# Substitutions in a minibinder against a Pasteurellaceae nitrogen regulatory IIA-like protein

The starting design is a 66-residue helical minibinder that rests its first and third helices against the target, a nitrogen regulatory IIA-like protein of the phosphotransferase system (PTS) from Pasteurellaceae.

Target sequence: MKLTEFLTPENIRQGVLVSSKKRVLELAGKIIAEAANKSTACADDEGLCPIECFGNLFKREKLGSTGINGIALPHAKFPDSIALAVDKPIAAFIQLEKPIDYEAHDNKEVDLVYAIMIPSSCCEQYKNGLQEIAQRLNDKTLTKQLRSANNAEEIWQLLVYADNQILEQE

Starting design: GDEELLEEFIRALNKAKSFAEKNKIFKDFIEEAKKRAKKSGKDDSDFINEIYIEFPLAMVLKYLSQ

The two are predicted to dock like this:
């Protein structure tokens, strides 16, 4: 699974300053809900609620932190919506200006967040996907570059480059 | 799938300290999921797919923590 497969430049945030795990998950839920609503052209009162997207991400993280080596992988299913026809996962990437406590089992603070929400119809297609994302984002050369990036466009290009390097090896 | 069973699975994976413990949890929960599907006549593919999302992630997170 490619780092950029379900990500767009519009879903990347660089240099974000938040104080807690809860606040970064609120931001991730907002980014993903807004992207889903735009892609389906839903009416404002028929689309996904950012609060429910946040809630699903937060509920999953409460069961066990996804933090590892300064990276977090919050993930959940989209909330149910009759009007929403999302047929693909939607990811957000957030680079934090200051690391936060993420309750990680390795006791490391987090400053890189890859959040993803998955439609219930797509779960079989994306099994092992988070394992692959976790492995790729634990490349120290890539993460050093991501932490040093000056804007979202640089982050996007770094992720694209990383994906292209893997494809050339295969 | 059974939301309570999935939550129990994720919690058990996070409490387990070794790869061997995590593997046993995985096998036990797959067997339990298949039993419940047979009793209910319900398709177990959604719950099985969610296990296949969470188990490989838990294994790689343990590997990377070393």
């Amino acid at each position: 699974m490619k780092l950029t497969e379900f990500l767009t430049p519009e879903n990347i945030r660089q240099g974000v300053l938040v104080s807690s795990k809860k606040r970064v998950l609120e931001l991730a839920g907002k980014i993903i809900a807004e992207a889903a609503n735009k892609s389906t052209a839903c009416a404002d009162d028929e689309g996904l609620c950012p609060i429910e997207c946040f809630g699903n991400l937060f509920k999953r993280e409460k069961l066990g932190s996804t933090g590892i080596n300064g990276i977090a992988l919050p993930h959940a299913k989209f909330p149910d919506s009759i009007a929403l026809a999302v047929d693909k996962p939607i990811a957000a990437f957030i680079q934090l200006e200051k690391p936060i406590d993420y309750e990680a089992h390795d006791n490391k603070e987090v400053d890189l967040v890859y959040a993803i929400m998955i439609p219930s119809s797509c779960c079989e297609q994306y099994k092992n996907g988070l394992q692959e994302i976790a492995q790729r984002l634990n490349d120290k050369t890539l993460t050093k570059q991501l932490r040093s990036a000056n804007n979202a466009e640089e982050i996007w290009q770094l992720l694209v480059y990383a994906d292209n390097q893997i494809l050339e090896q295969e | 799938g059974d939301e309570e069973l999935l939550e129990e699975f994720i919690r058990a994976l996070n409490k387990a300290k070794s790869f061997a413990e995590k593997n046993k949890i995985f096998k036990d929960f797959i067997e339990e999921a298949k039993k419940r599907a047979k009793k209910s006549g319900k398709d177990d593919s959604d719950f099985i797919n969610e296990i296949y999302i969470e188990f490989p992630l838990a294994m790689v997170l343990k590997y990377l923590s070393q």

Binder helix 1 lies beside target K59, R60, L63 and H105. Helix 3 runs along the target's helical stretch from C123 to Q135, also reaching R60, H75, K77 and the loop around I68. All structures and binding effects here are computed, and only experiments could confirm them.

Each trial alters the reference, the best design so far, and is compared with it. All substitutions are in the binder.

## Trial 1: I10Q and I53M

Carrying I10Q and I53M, the binder is probably much weaker than the reference. I10 normally rests against target R60 and L63, and I53 against target C123, but the variant cannot be placed reliably. Polar glutamine may suit the nonpolar contact with L63 poorly, though neither substitution is isolated.

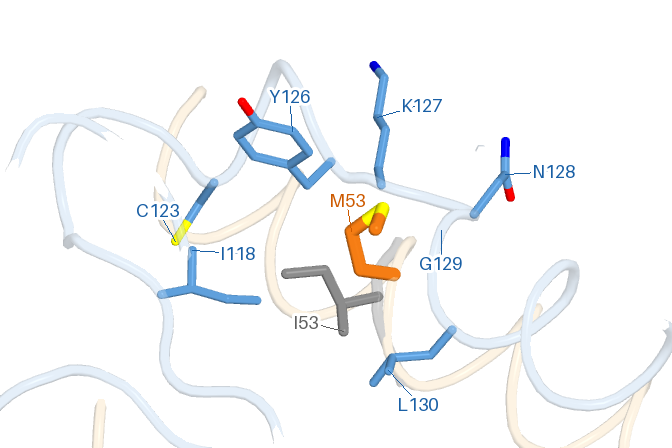
I53M near target C123, K127 and L130, overlaid on the earlier pose, with the old side chain gray, the new one orange and target residues blue. The close-ups each come from a single predicted structure, whose polar contacts are dashed; the text goes by what most predictions agree on, which may be fewer bonds.

## Trial 2: L61V and L64I

L61V with L64I: a far worse binder, by prediction. Both residues keep contact with target I68, but position 61 loses target T66, and position 64 loses target A134 and a backbone hydrogen bond to target N69. Binder N14 also switches its hydrogen bond from target H105 to the L63 backbone. Side chains that branch close to the backbone may fit this patch poorly.

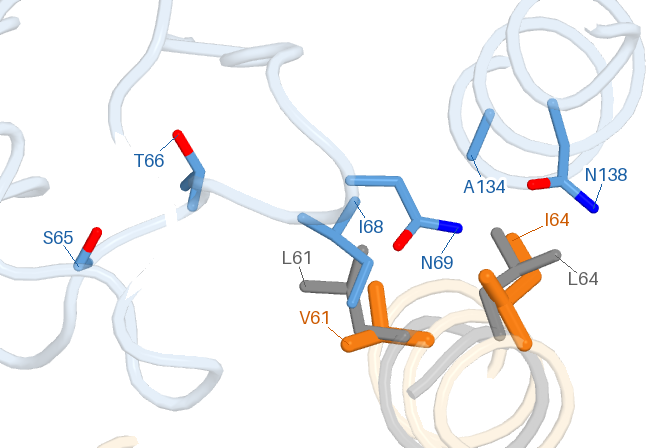
L61V and L64I with target T66, I68, N69, A134 and N138.

## Trial 3: R11Y and L61F

In this binder, R11Y with L61F sharply reduces predicted binding. Tyrosine gives up the contact R11 makes with target L63, and binder N14 again trades target H105 for the L63 backbone. F61 keeps target T66 and I68 and adds L73, so extra contact does not guarantee a better design.

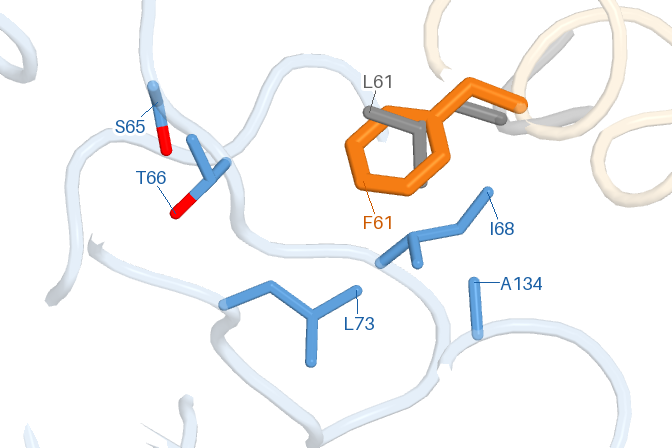
L61F with target T66, I68 and L73.

## Trial 4: I53F and L64G

The pair I53F and L64G renders the binder far less potent in the model, with no dependable pose. Glycine removes the side chain that meets target I68, A134 and N138, and it tends to loosen helices. Phenylalanine could also crowd target C123.

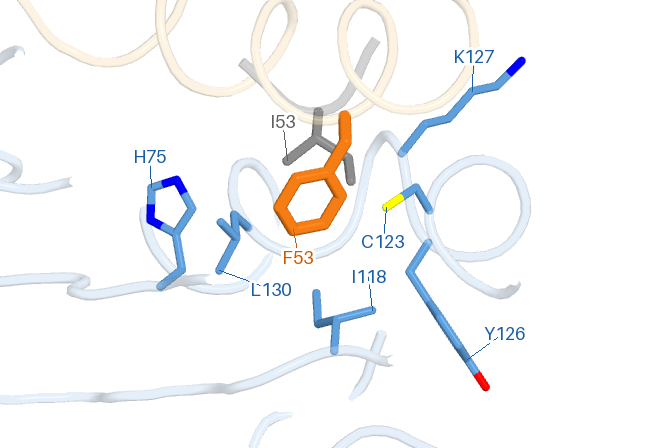
I53F with target C123, Y126, K127 and L130.

## Trial 5: E3A and E54G

Carrying E3A and E54G, the binder probably binds far more weakly, and its position is uncertain. E3 only grazes target K59, whereas E54 forms a salt bridge with target R60 and a hydrogen bond with target H75. Losing those bonds is the likelier cause.

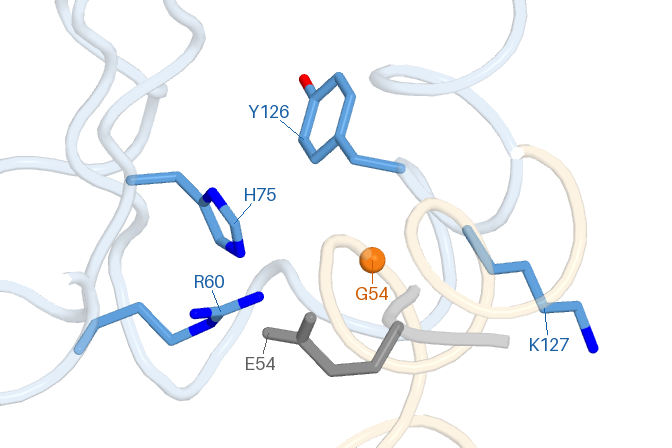
E54G near target R60 and H75, overlaid on the earlier pose.

## Trial 6: E3V and R11D

E3V with R11D: a much worse predicted binder, with no settled placement. Valine removes a negative charge near target K59. Aspartate replaces arginine's long carbon chain with a short, charged group, plausibly a poor neighbor for target L63.

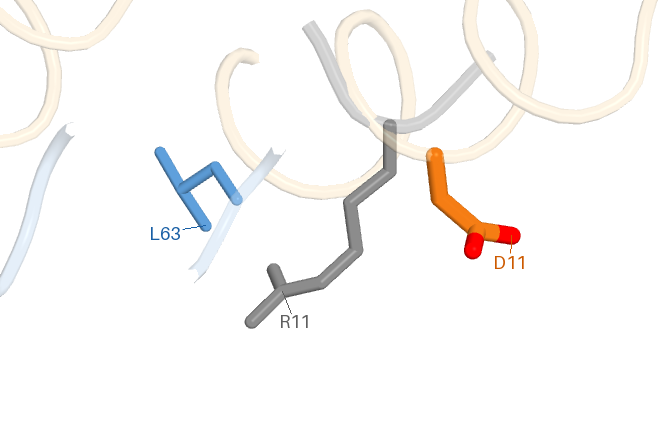
R11D beside target L63, overlaid on the earlier pose.

## Trial 7: E7N and V60I

In this binder, E7N with V60I reduces computed binding. The pose shifts, and neutral N7 keeps neither E7's salt bridge to target K59 nor its contact with target L63. Binder position 60 moves from target Q131 and Q135 to H75, L130 and Q131. Either substitution could drive the shift.

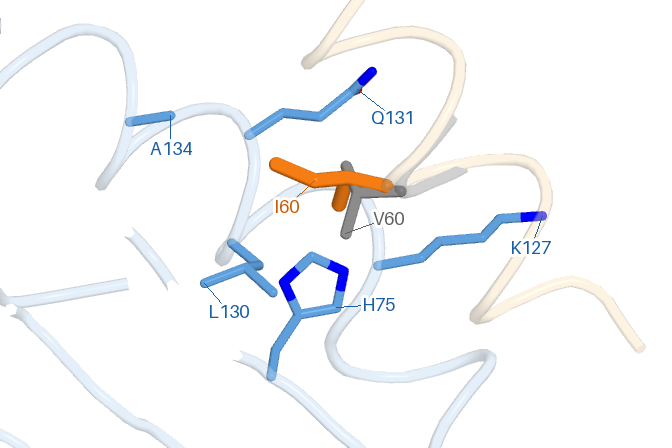
V60I with target H75, L130 and Q131, the old binder overlaid on the new pose.

## Trial 8: L61V and L64A

Combining L61V and L64A is expected to render the binder much less potent, and no reliable pose emerges. Both leucines normally touch target I68, so shortening them together probably leaves it poorly covered. L61V also appears in trial 2 and may contribute to both results.

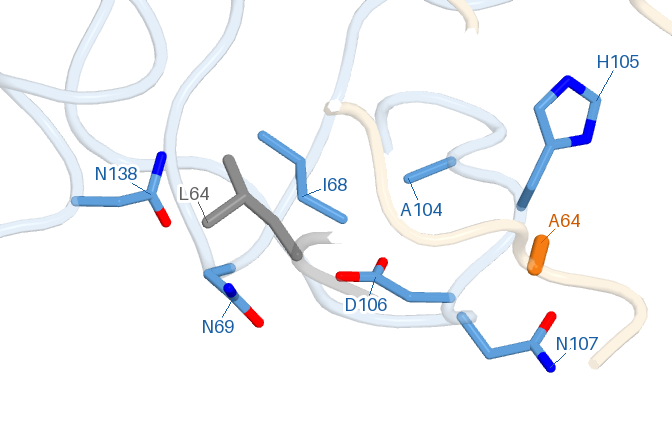
L64A near target I68, N69 and N138, overlaid on the earlier pose.

## Trial 9: Y52E and V60E

Carrying Y52E and V60E, the binder is probably stronger than the reference. E52 retains tyrosine's contact with target K127 and adds a salt bridge to it. E60 stays against target Q131 and Q135 and now hydrogen-bonds to Q135, while binder I53 gains target L130. Both glutamates appear to complement polar neighbors, though their separate effects are unknown. This design becomes the reference.

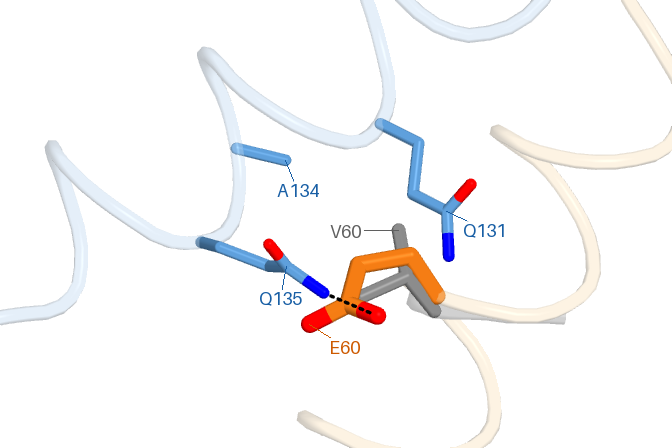
V60E with target Q131, A134 and Q135.

## Trial 10: N14S and E50Y

N14S with E50Y: a far worse binder in the calculation, which cannot place it with confidence. In the reference, N14 touches target G64 and hydrogen-bonds to target H105, and E50 forms a salt bridge with target K77. Serine may be too short to reach H105, and tyrosine trades the charge for bulk.

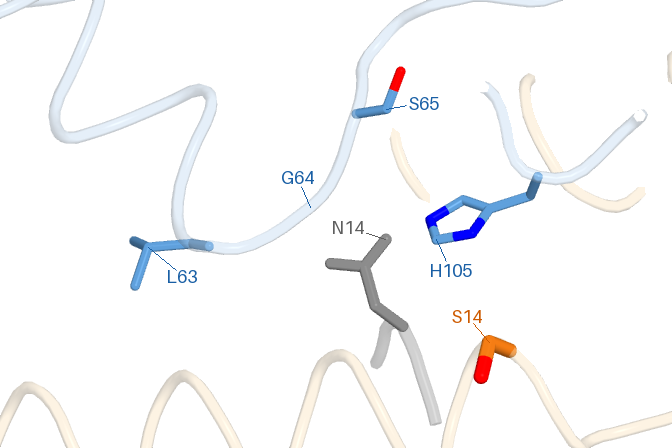
N14S with target L63, G64 and H105.

## Trial 11: N14T and E54L

In this binder, N14T with E54L greatly reduces expected binding and leaves the pose unresolved. Threonine, like serine, may fall short of target H105. Leucine cannot reproduce E54's polar bonds to target R60 and H75, which suggests that filling this space is not enough.

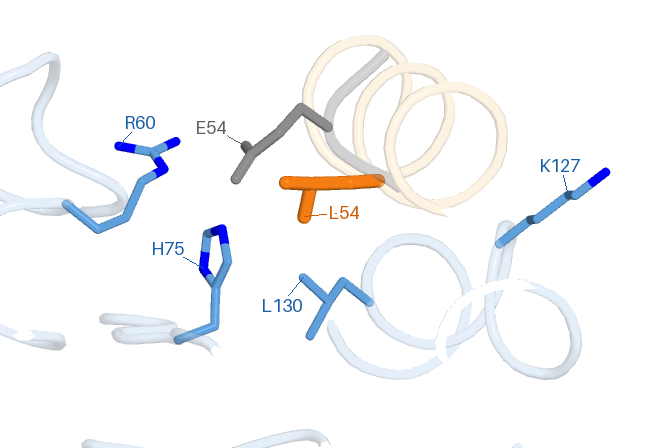
E54L near target R60 and H75, overlaid on the earlier pose.

## Trial 12: P56M and L64H

The pair P56M and L64H renders the binder neither clearly more nor less potent in the model. M56 adds target N128 to proline's contact with Q131, and H64 retains target I68, A134 and N138. Binder E60 moves its hydrogen bond from target Q135 to Q131, and binder I53 exchanges target L130 for K127. The interface seems to rearrange without net gain, and the reference stands.

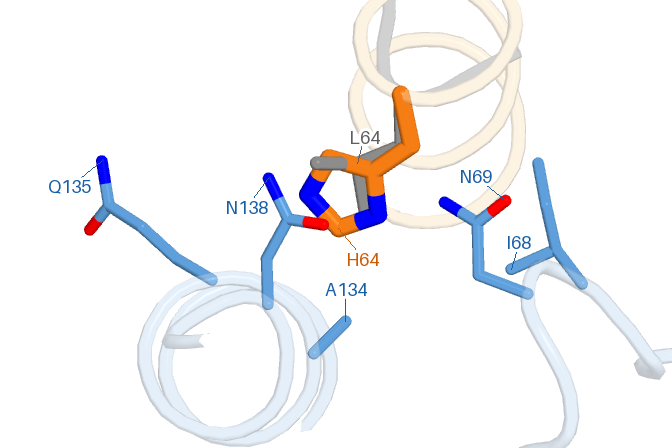
L64H with target I68, A134 and N138.

## Trial 13: E3I and R11Q

Carrying E3I and R11Q, the binder is probably far weaker, with no trustworthy pose. In the current reference, E3 forms a salt bridge with target K59, which isoleucine cannot make. Glutamine may also cover target L63 less well than arginine does.

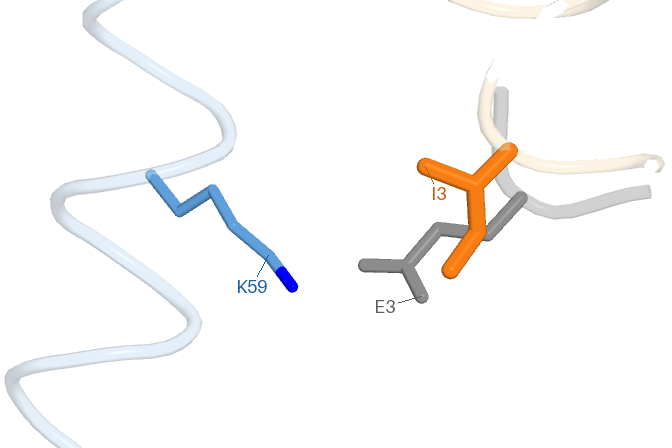
E3I beside target K59, overlaid on the earlier pose.

## Trial 14: P56N and L64M

P56N with L64M: a better predicted binder. N56 keeps the contact with target Q131 and adds hydrogen bonds to target N128 and the K127 backbone, which proline cannot donate. Flexible M64 preserves the contacts with target I68, A134 and N138, and binder I53 shifts from target L130 to K127. The new hydrogen bonds are a plausible source of the gain, although methionine may share in it. Both substitutions enter the reference.

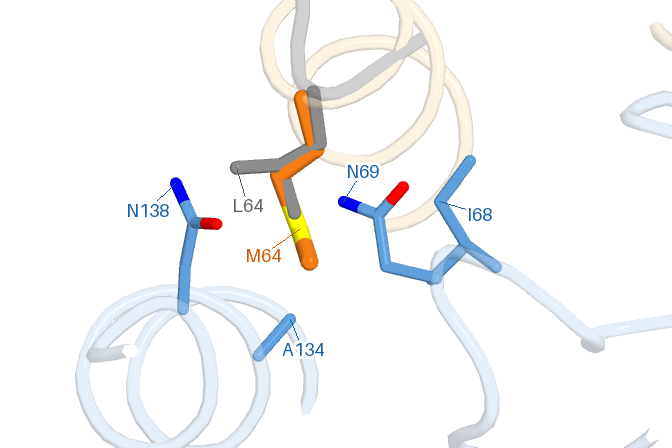
L64M with target I68, A134 and N138.

## Trial 15: K39A and D46E

In this binder, K39A with D46E does not appreciably alter predicted binding. Position 39, on helix 2, makes no lasting contact with the target in either form. D46 only brushes target S120, whereas the longer E46 hydrogen-bonds to it and forms a salt bridge with target K77. These bonds bring no evident benefit, and the pair is not kept.

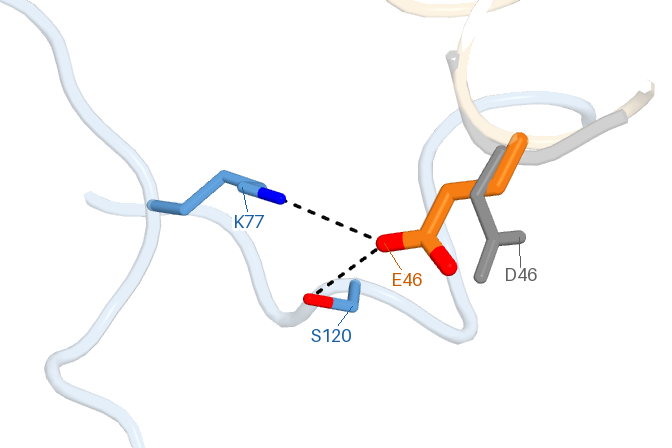
D46E with target K77 and S120.

## Trial 16: N49A and E50A

Together, N49A and E50A leave the binder's computed potency about the same, so the reference stays. A49 still touches target C123 and E124. A50 loses the salt bridge to target K77, binder E52 loses its own to target K127, and binder I53 regains target L130. Those salt bridges appear dispensable here, so trial 10 more likely reflects N14S or tyrosine's bulk than the lost charge.

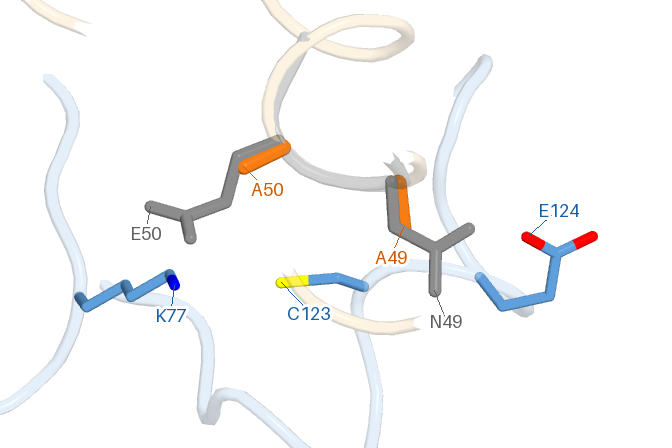
N49A and E50A with target K77, C123 and E124.

## Trial 17: I53M and M59T

Carrying I53M and M59T, the binder is probably no different in strength from the reference, which is retained. M53 keeps target K127 and exchanges C123 for L130, apparently an even trade. Neither residue at binder position 59 engages the target consistently.

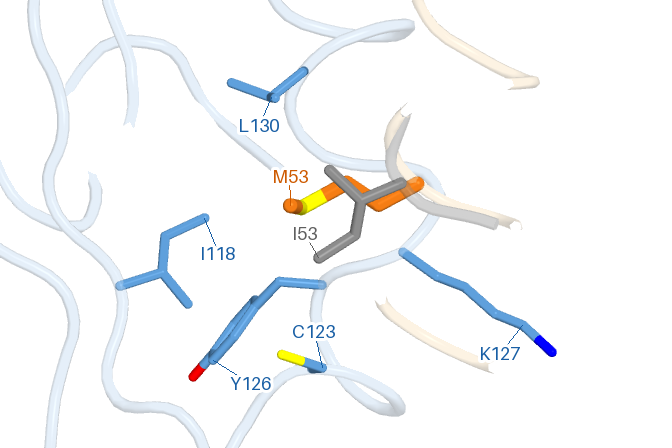
I53M with target C123, K127 and L130.

## Trial 18: D46E and I53M

D46E with I53M: essentially no change in predicted binding, and neither is kept. E46 rests against target S120 without the polar bonds seen in trial 15, and M53 again meets target K127 and L130. The repeated tolerance of methionine points to I10Q as the problem in trial 1, although that trial used an earlier reference.

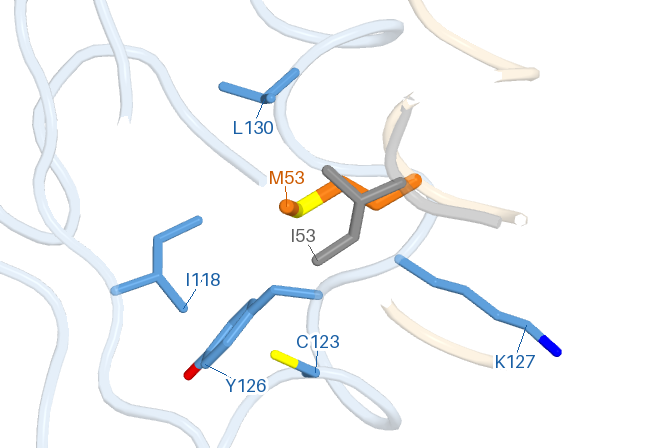
I53M beside target K127 and L130, with C123 nearby.

## Overall design

The best design comes from trial 14 and carries Y52E, P56N, V60E and L64M. It has a confidently modelled interface and is predicted to bind better than the starting design.

Final sequence: GDEELLEEFIRALNKAKSFAEKNKIFKDFIEEAKKRAKKSGKDDSDFINEIEIEFNLAMELKYMSQ

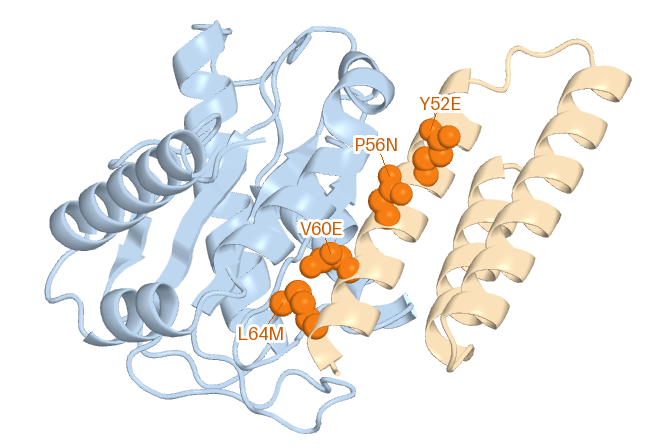
The final complex, with the target pale blue, the binder pale orange and the side chains that differ from the start as orange spheres.

## What the target wants from a binder

Every trial pairs substitutions, so preferences at single positions are inferences. On binder helix 3, the predictions favor polar partners for the target's K127 to Q135 stretch: glutamate at 52 and 60, and asparagine at 56. They also favor keeping E54 against target R60 and H75. Nonpolar contact comes from isoleucine or methionine at binder position 53, L57 (never varied) against target L130, and L61 and M64 around target I68. Leucine and histidine also appear workable at 64.

On binder helix 1, the predictions favor keeping E3 and E7 near target K59, I10 and R11 against target L63, and N14 within reach of target H105. Binder positions 39, 46, 49 and 59 appear more permissive, and 50 accepts alanine.

The predictions disfavor designs that remove the acids at binder positions 3, 7 or 54, replace I10, R11 or L61, shorten N14, or put glycine, alanine or isoleucine at 64. Bulky aromatics at 50 and 53 are also suspect.